# Recognition of an ATP synthase epsilon chain by an antibody Fv

The surface covered by this antibody was built mostly of β-strands and their connecting loops, with exposed leucine, isoleucine and phenylalanine side chains lying among acidic and other polar groups. It belonged to the ATP synthase epsilon chain of a Candidatus Aminicenantes bacterium. All structures and binding effects described here were computed, and would need confirmation by experiment.

Target sequence: MRRTDRIHLRVIAPGRFVLDEEVDEVLLPGLDGQIGILPGHRPLILGLGRGELFYRRGEKQNHLSLAGGYATISPREVIVFTDGTEEKKPAAAGD

Starting antibody: VH: EVQLLESGGGLVQPGGSLRLSCAASGFTPGIYLDSWVRQAPGKGLEWVSAIIDGSDVTYYADSVKGRFTISRDNSKNTLYLQMNSLRAEDTAVYYCAKIHLLHPGDTFWGQGTLVTVSS VL: DIVMTQSPDSLAVSLGERATINCKSSQSLLSSSLQKNYLAWYQQKPGQPPKLLIYWASTRASGVPDRFSGSGSGTDFTLTISSLQAEDVAVYYCQQYKNFPWTFGQGTKVEIK

A model of the two together, with the target as the first chain:
């Protein structure tokens, strides 16, 4: 089976692009709970709370703090618009 | 096949320390919550601590905060719980649980390890 | 913290009859975006770890018999065992996974009448 199932993840804060990556999975801090996004997810516009965004490509996983905002989701794309971010180093991969 | 295997339980005096381990194998890549859940004899389940695998994001119940430290060694696929300043009320079976945060049906539990805190 | 309250605390049911367990949460477990509830049901037999039965309030986990079903939304949820079998004697817990700390109900013990 061809591996075409990745998500184009972009995170945008005022005045800058924070993140632009191809990823396998995204976990978003939705206002009503964490929401997982896999490739092929139906279109959705989602309000975000203050919380952590997690994303993974292969064995590498990262996260960053969001100060709220919203996301647009489509089958191959997640765009996050947030008021602020802080990216964390991955702790698991290759320690 | 997926396996979780806890170890490190035992009898310890109040104020003592123990380190629990949970060795994991057979898991596919994913965003998992690795957690410790305990059950005192004859009581219900209490979520104690968790870490999101592949990150430094941790959570603790108020009852253990400052005394217990969750950690992992991803090269060994092993989750740890360092328990310090143990009290009688910490006596319980401690379960390791691993939950896929995008597929909650992928939830796995170990068999548990008994911690007894007694004089 | 989200408080989970089960009723009844114990239940005695004849073999082959229906068992019904209720669970109430102190806050809504519904994701309006997903139209799913962050609610799970577990079965625990003596000397064993908990076993996941139901997630998203109504989705059976792999290998769980059809006699187990979950229903409800928001704050009120129900686990139903349509025809109780001897192997179903256990303690049943509801659990929310919407917010940390994740919390369990106090448990419902199911016995053969």

Antibody residues are marked HC for the heavy chain or LC for the light chain, and are numbered sequentially along each chain. In the starting model, the heavy-chain loops gathered around target Glu25, Leu27 and Phe54, while the light chain lay mainly along target Asp32 to Ile35. Each variant was made from the best design so far, the incumbent, and compared with it.

## 1. HC Leu102 to Asn and LC Lys98 to Tyr

With HC Leu102 changed to Asn and LC Lys98 to Tyr, the predicted association with the target deteriorated sharply. HC Leu102, in CDR-H3, had rested against target Glu25, Leu27, Gly36 and Leu38, and LC Lys98, in CDR-L3, against target Asp32. The variant could not be placed reliably on the target.

Asparagine would bring a polar amide to a largely nonpolar patch, and tyrosine would remove a positive charge beside an aspartate. Either could have been responsible, and neither was kept.

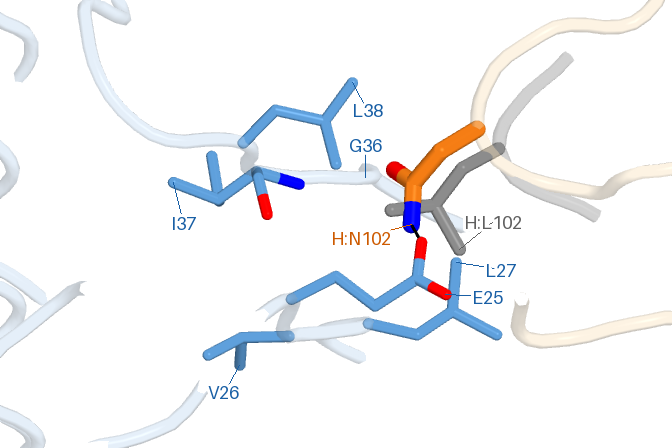
HC Leu102 to Asn, with the old side chain in gray, the new one in orange, and target residues including Glu25, Leu27, Gly36 and Leu38 in blue. These views use one predicted model apiece and draw its polar contacts as dashes; the text follows the consensus of the predictions, so the two can differ.

## 2. LC Leu34 to Thr

Introduced into the starting antibody, LC Leu34 to Thr was a setback for predicted binding. This CDR-L1 position touched target Ile35 both before and after. Elsewhere, HC His100 gained a hydrogen bond to target Glu25, but LC Tyr38 lost its contact with target Gly33, and HC Asn74 its hydrogen bond to the backbone of target Ala92.

Being both short and polar, threonine may have covered the target isoleucine less well. Leucine was retained.

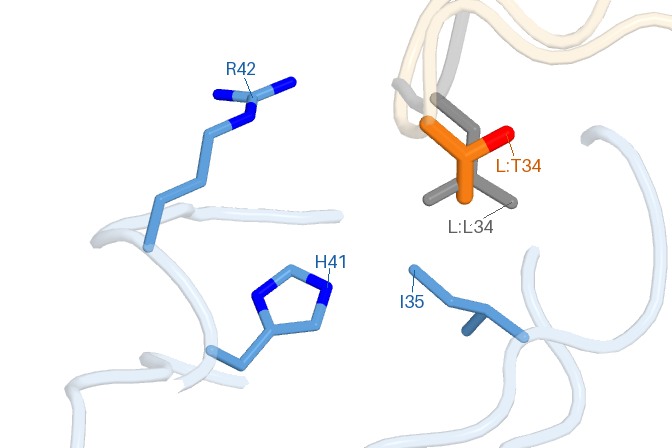
LC Leu34 to Thr, shown with target Ile35, His41 and Arg42.

## 3. HC Ile52 to Val

Per the model, HC Ile52 to Val probably enhanced recognition of the target. In CDR-H2, valine lay against target Phe54 just as isoleucine had, and the framework hydrogen bond from HC Asn74 to target Ala92 disappeared.

A side chain smaller by one carbon may have fitted more easily beside the aromatic ring, although the contacts offered no clear explanation. The variant became the incumbent.

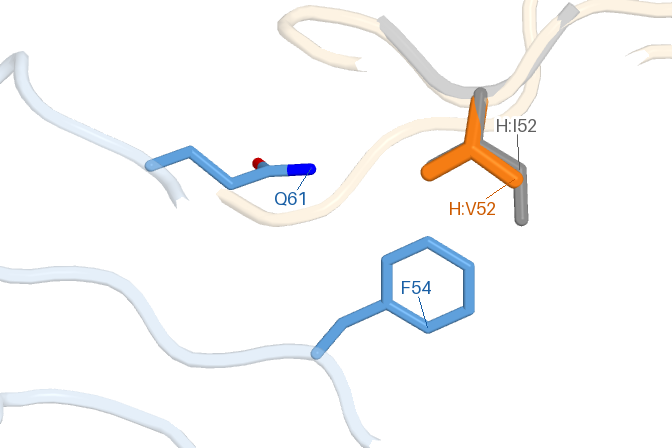
HC Ile52 to Val, shown with target Phe54 and Gln61.

## 4. HC Ile31 to Pro and LC Ser33 to Tyr

As far as modelled binding went, HC Ile31 to Pro together with LC Ser33 to Tyr was highly detrimental. HC Ile31, in CDR-H1, had made a backbone hydrogen bond to target Glu25 and nestled against that residue, Leu27, Phe54 and Gln61. LC Ser33, in CDR-L1, had only grazed target Ile35, Arg42, Leu44 and Leu46. No dependable bound arrangement emerged for the variant.

Proline lacks a backbone amide hydrogen and restricts loop shape, so it plausibly disturbed the bonding and packing of CDR-H1. The bulky tyrosine may also have crowded the light-chain side. Both changes were dropped.

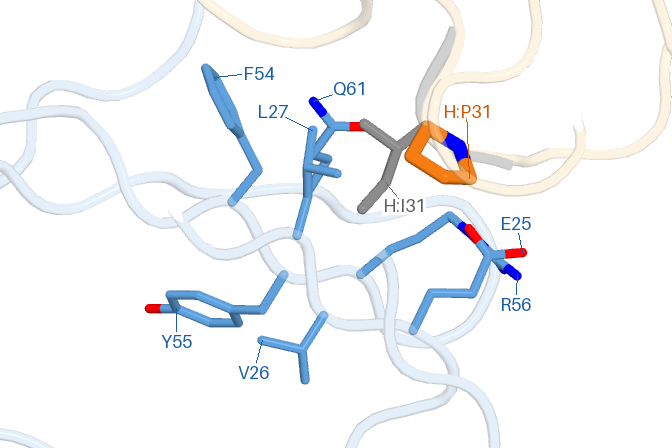
HC Ile31 to Pro, with the variant laid onto the earlier design's pose, near target Glu25, Leu27, Phe54, Tyr55, Arg56 and Gln61.

## 5. HC Ser55 to Tyr and HC Leu102 to Phe

HC Ser55 to Tyr, combined with HC Leu102 to Phe, seemed to diminish the computed affinity greatly. The CDR-H2 serine had sat against target His63, and the CDR-H3 leucine against target Glu25, Leu27 and Gly36 through Leu38. The variant's position was too uncertain for new contacts to be assigned.

Both changes put an aromatic ring where a smaller group already reached the target, which suggested crowding at one site or both. The incumbent stood.

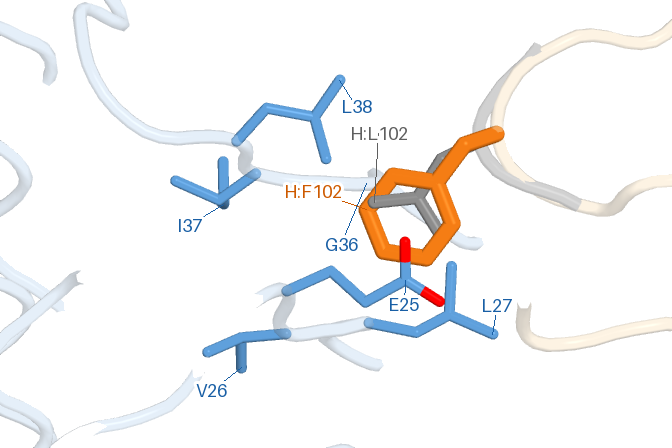
HC Leu102 to Phe, shown with target Glu25 to Leu27 and Gly36 to Leu38.

## 6. HC Asp53 to Ser

In the HC Asp53 to Ser variant, predicted recognition of the target was improved over the incumbent. The aspartate, in CDR-H2, had hydrogen-bonded to target Gln61 through its backbone alone. Serine preserved that bond and added one from its side chain, while HC Asp56 came into contact with target Ala91.

A small neutral hydroxyl costs less to withdraw from water than a carboxylate, and it may have been the easier partner for the glutamine amide. HC Ser53 was carried forward.

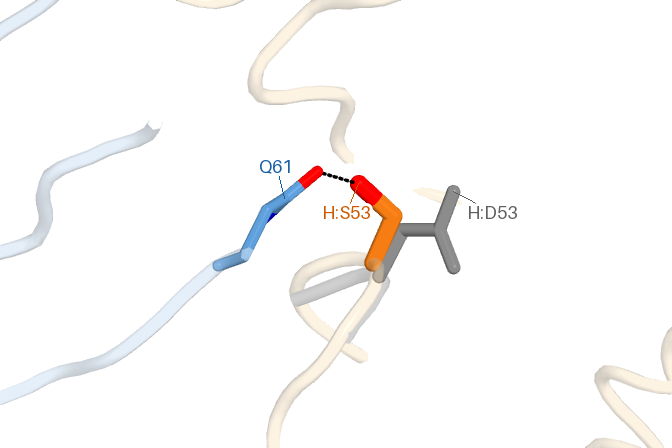
HC Asp53 to Ser, shown with target Gln61.

## 7. LC Tyr38 to Leu

With LC Tyr38 changed to Leu, the modelled association deteriorated severely. This CDR-L1 tyrosine had lain against target Gly33 and hydrogen-bonded to the backbone of target Gln34. With leucine, the model found no convincing way to seat the antibody.

Glycine leaves the main chain exposed, which suits a flat ring tipped with a hydroxyl. Leucine has neither that reach nor a side-chain hydrogen-bonding group, a likely reason for the loss. The tyrosine stayed.

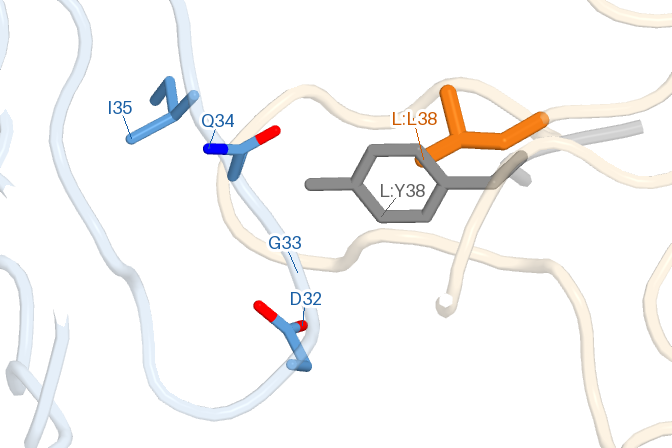
LC Tyr38 to Leu, shown with target Asp32, Gly33, Gln34 and Ile35.

## 8. LC Ser31 to Asp and LC Leu34 to Gln

Introduced together, LC Ser31 to Asp and LC Leu34 to Gln were neutral for predicted binding. In CDR-L1, the serine had only brushed target Asp32 and Ile35, whereas the aspartate pressed against target Asp32, bringing like charges close. Glutamine maintained the leucine's contact with target Ile35. HC Asp56 lost touch with target Ala91, and a backbone hydrogen bond between HC Arg72 and target Gly94 disappeared.

Glutamine's methylene groups may have stood in for leucine better than threonine could, though opposing effects of the two changes could also have cancelled. Neither was adopted.

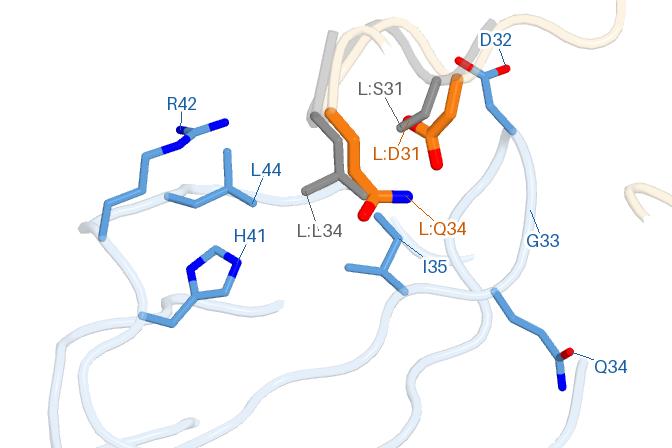
LC Ser31 to Asp and LC Leu34 to Gln, shown with target Asp32 to Ile35, His41, Arg42 and Leu44.

## 9. HC His100 to Tyr

Per the model, HC His100 to Tyr probably strengthened recognition. The CDR-H3 histidine had formed a hydrogen bond with target Glu25, and tyrosine both bonded to that glutamate and packed against it. The contacts of HC Asp56, Arg72 and His103 with target Ala91, Gly94 and Leu38, respectively, were lost.

A phenolic hydroxyl is a good donor to a carboxylate, and the larger ring offered more packing surface, which apparently outweighed those losses. This variant became the incumbent.

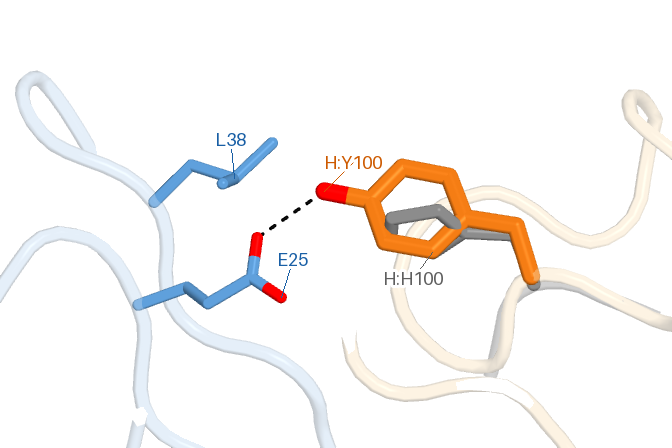
HC His100 to Tyr, shown with target Glu25 and Leu38.

## 10. HC Leu102 to Ile

As far as predicted binding went, HC Leu102 to Ile was neutral. Isoleucine met the same target residues from CDR-H3, namely Glu25, Leu27, Gly36 and Leu38, and LC Tyr38 gained packing against target Gln34.

The patch seemed indifferent to branching when volume and aliphatic character were conserved. With no advantage to the change, leucine remained.

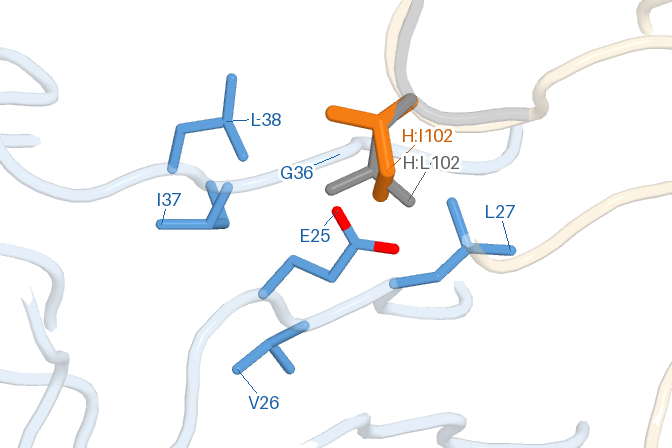
HC Leu102 to Ile, shown with target residues including Glu25, Leu27, Gly36 and Leu38.

## 11. LC Tyr97 to Phe

LC Tyr97 to Phe seemed to leave the computed affinity intact. Neither residue at this CDR-L3 position made a persistent contact with the target. The ring was conserved and the hydroxyl had no steady partner across the interface, so there was presumably little to lose or gain. The incumbent was unchanged.

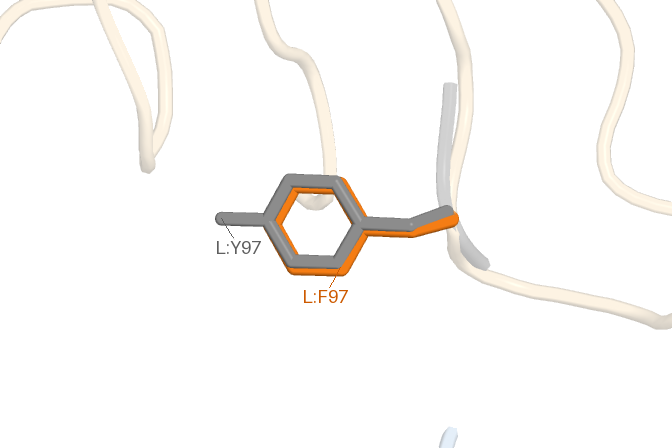
LC Tyr97 to Phe, with no target residue near enough to be drawn.

## 12. HC Val57 to Tyr

In the HC Val57 to Tyr variant, modelled recognition was far poorer than in the incumbent. The CDR-H2 valine had fitted against target Glu52, Phe54 and His63. Tyrosine still reached the glutamate and phenylalanine but no longer met the histidine.

These strand residues appeared to form a shallow seat for a compact side chain, which a long, rigid ring could not occupy in the same way. Valine was kept.

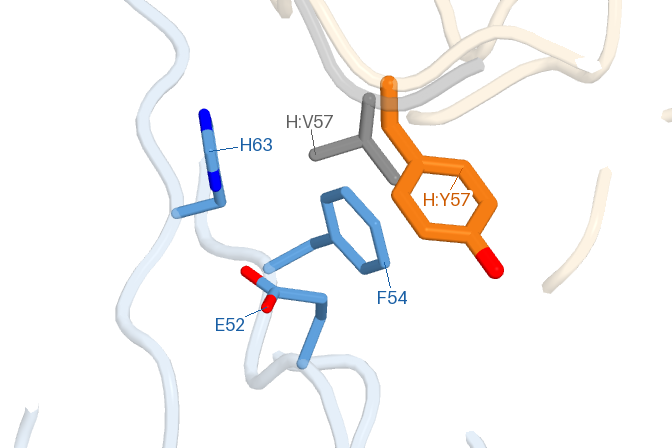
HC Val57 to Tyr, shown with target Glu52, Phe54 and His63.

## 13. LC Leu34 to Ile and LC Phe100 to Tyr

With LC Leu34 changed to Ile and LC Phe100 to Tyr, the association was predicted to improve. Isoleucine preserved the CDR-L1 contact with target Ile35. In CDR-L3, where phenylalanine had made no lasting contact, tyrosine hydrogen-bonded to target Gln34 and lay against it. LC Tyr38 also gained packing against that glutamine.

The new hydroxyl, paired with a glutamine that can both donate and accept hydrogen bonds, offered a plausible explanation, but the changes were not tested apart. Both passed into the new incumbent.

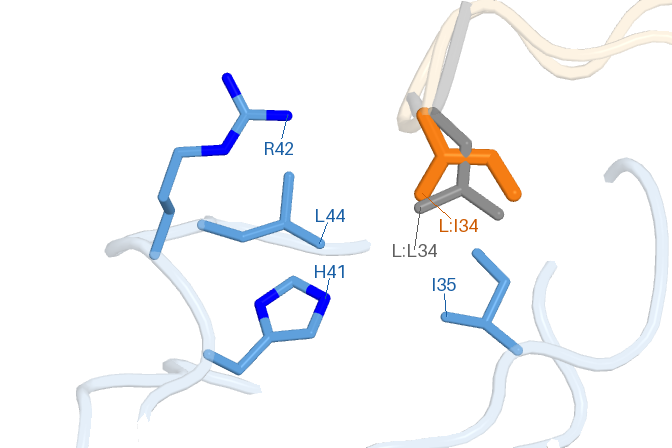
LC Leu34 to Ile, shown with target Ile35, His41, Arg42 and Leu44.

## 14. HC Gly54 to Leu and HC Tyr100 to Phe

Introduced as a pair, HC Gly54 to Leu and HC Tyr100 to Phe set predicted binding back. In CDR-H2, leucine leaned on target Gln61, which glycine had scarcely reached, but neighboring HC Ser55 lost contact with target His63. In CDR-H3, phenylalanine stayed against target Glu25 without the hydrogen bond.

Depriving the carboxylate of a donor may have been costly, and replacing a flexible glycine may have strained CDR-H2. Their shares could not be separated, and both changes were discarded.

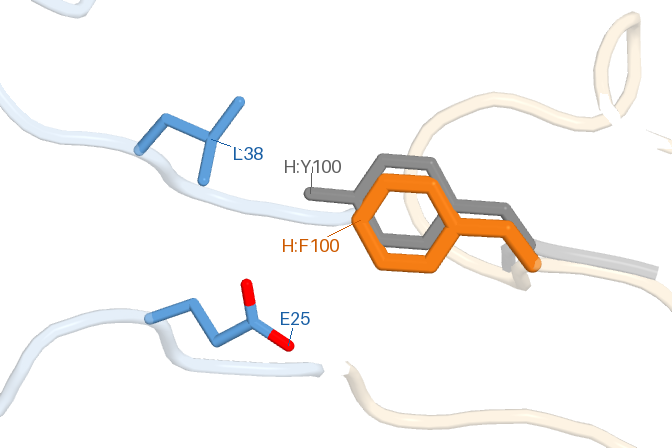
HC Tyr100 to Phe, shown with target Glu25 and Leu38.

## 15. LC Ser32 to Glu and LC Ile34 to Val

LC Ser32 to Glu with LC Ile34 to Val seemed to leave the expected affinity about where it was. The CDR-L1 serine had hydrogen-bonded to target Asp32 through both backbone and side chain, whereas glutamate made only glancing contact. Valine continued to touch target Ile35.

Trading hydrogen bonds for a like charge would ordinarily carry a penalty, and the contacts did not explain its absence. Neither change was carried forward.

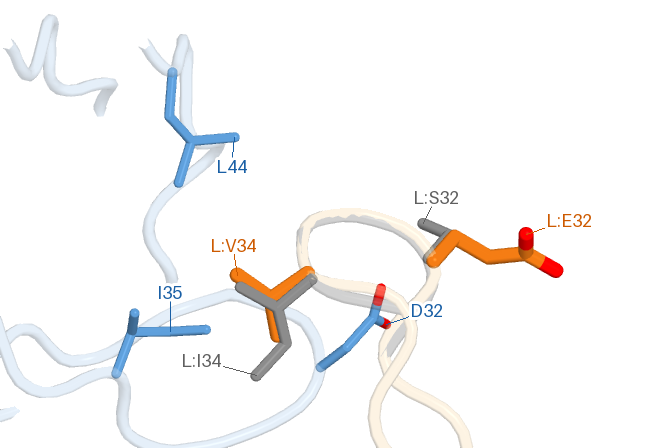
LC Ile34 to Val and LC Ser32 to Glu, shown with target Asp32, Ile35 and Leu44.

## 16. HC Pro29 to Lys

Per the model, HC Pro29 to Lys probably left recognition intact. The CDR-H1 proline had rested on target Arg56. Lysine kept that contact, extended to target Gly58 and Glu59, and formed a salt bridge with the latter.

Surface salt bridges often yield little, because water competes for the charges and a long side chain must give up mobility. That may have applied here, and proline was retained.

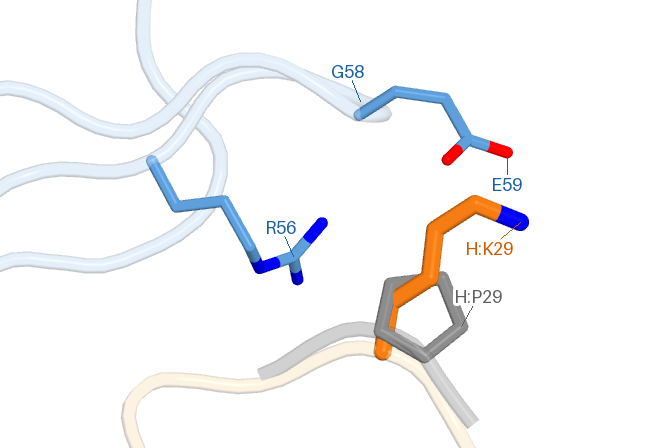
HC Pro29 to Lys, shown with target Arg56, Gly58 and Glu59.

## 17. LC Leu30 to Arg

As far as computed binding went, LC Leu30 to Arg was neutral. Both residues at this CDR-L1 position only skirted target Asp32. Arginine had the complementary charge but formed no salt bridge, perhaps because the loop did not direct it toward the aspartate. The incumbent stood.

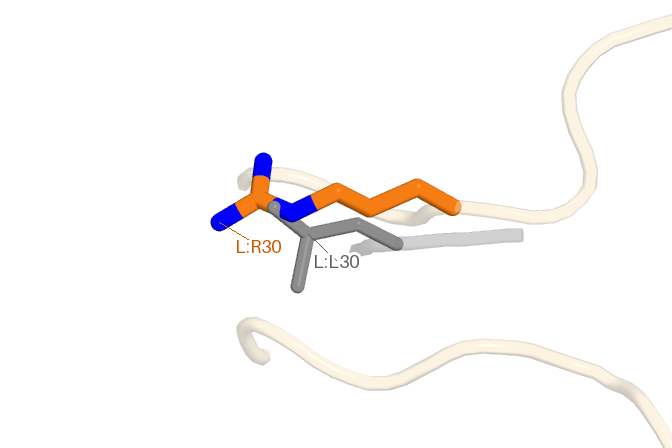
LC Leu30 to Arg, with no target residue close enough to appear.

## The resulting antibody

The best design carried HC Ile52 to Val, HC Asp53 to Ser, HC His100 to Tyr, LC Leu34 to Ile and LC Phe100 to Tyr. It was predicted to bind far better than the starting antibody, and its interface was modelled with confidence.

Final sequence: VH: EVQLLESGGGLVQPGGSLRLSCAASGFTPGIYLDSWVRQAPGKGLEWVSAIVSGSDVTYYADSVKGRFTISRDNSKNTLYLQMNSLRAEDTAVYYCAKIYLLHPGDTFWGQGTLVTVSS VL: DIVMTQSPDSLAVSLGERATINCKSSQSLLSSSIQKNYLAWYQQKPGQPPKLLIYWASTRASGVPDRFSGSGSGTDFTLTISSLQAEDVAVYYCQQYKNYPWTFGQGTKVEIK

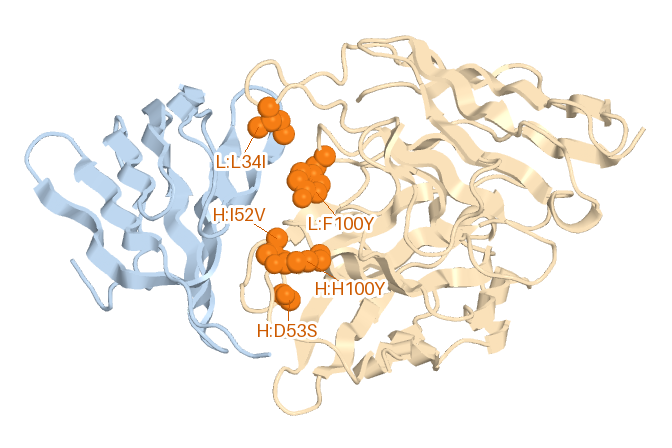
The whole final complex, with the target in pale blue, the antibody in pale orange and the side chains that differ from the start as orange spheres.

## What the target asked of a binder

The predictions favored aliphatic side chains of modest size on the target's strands: HC Ile31 across target Glu25, Leu27 and Phe54, HC Val52 and Val57 around target Phe54, HC Leu101 on target Leu27, and leucine or isoleucine at HC 102 against target Leu27 and Leu38.

At the polar sites they favored neutral hydroxyl groups. HC Tyr100 paired with target Glu25, and LC Tyr38 and Tyr100 with target Gln34, each combining a hydrogen bond with packing. Serine was preferred to aspartate at HC 53 beside target Gln61, although only its backbone bond persisted in the final model. LC 34, on target Ile35, appeared more permissive: isoleucine, valine and glutamine were accommodated in paired changes, while threonine alone was unfavorable.

The predictions argued most directly against tyrosine at HC 57 and leucine at LC 38. Paired changes also cast suspicion on proline at HC 31, on a polar or aromatic residue at HC 102, and on removing the hydroxyl at HC 100. Charges added at the margins brought no predicted benefit, even where a salt bridge formed.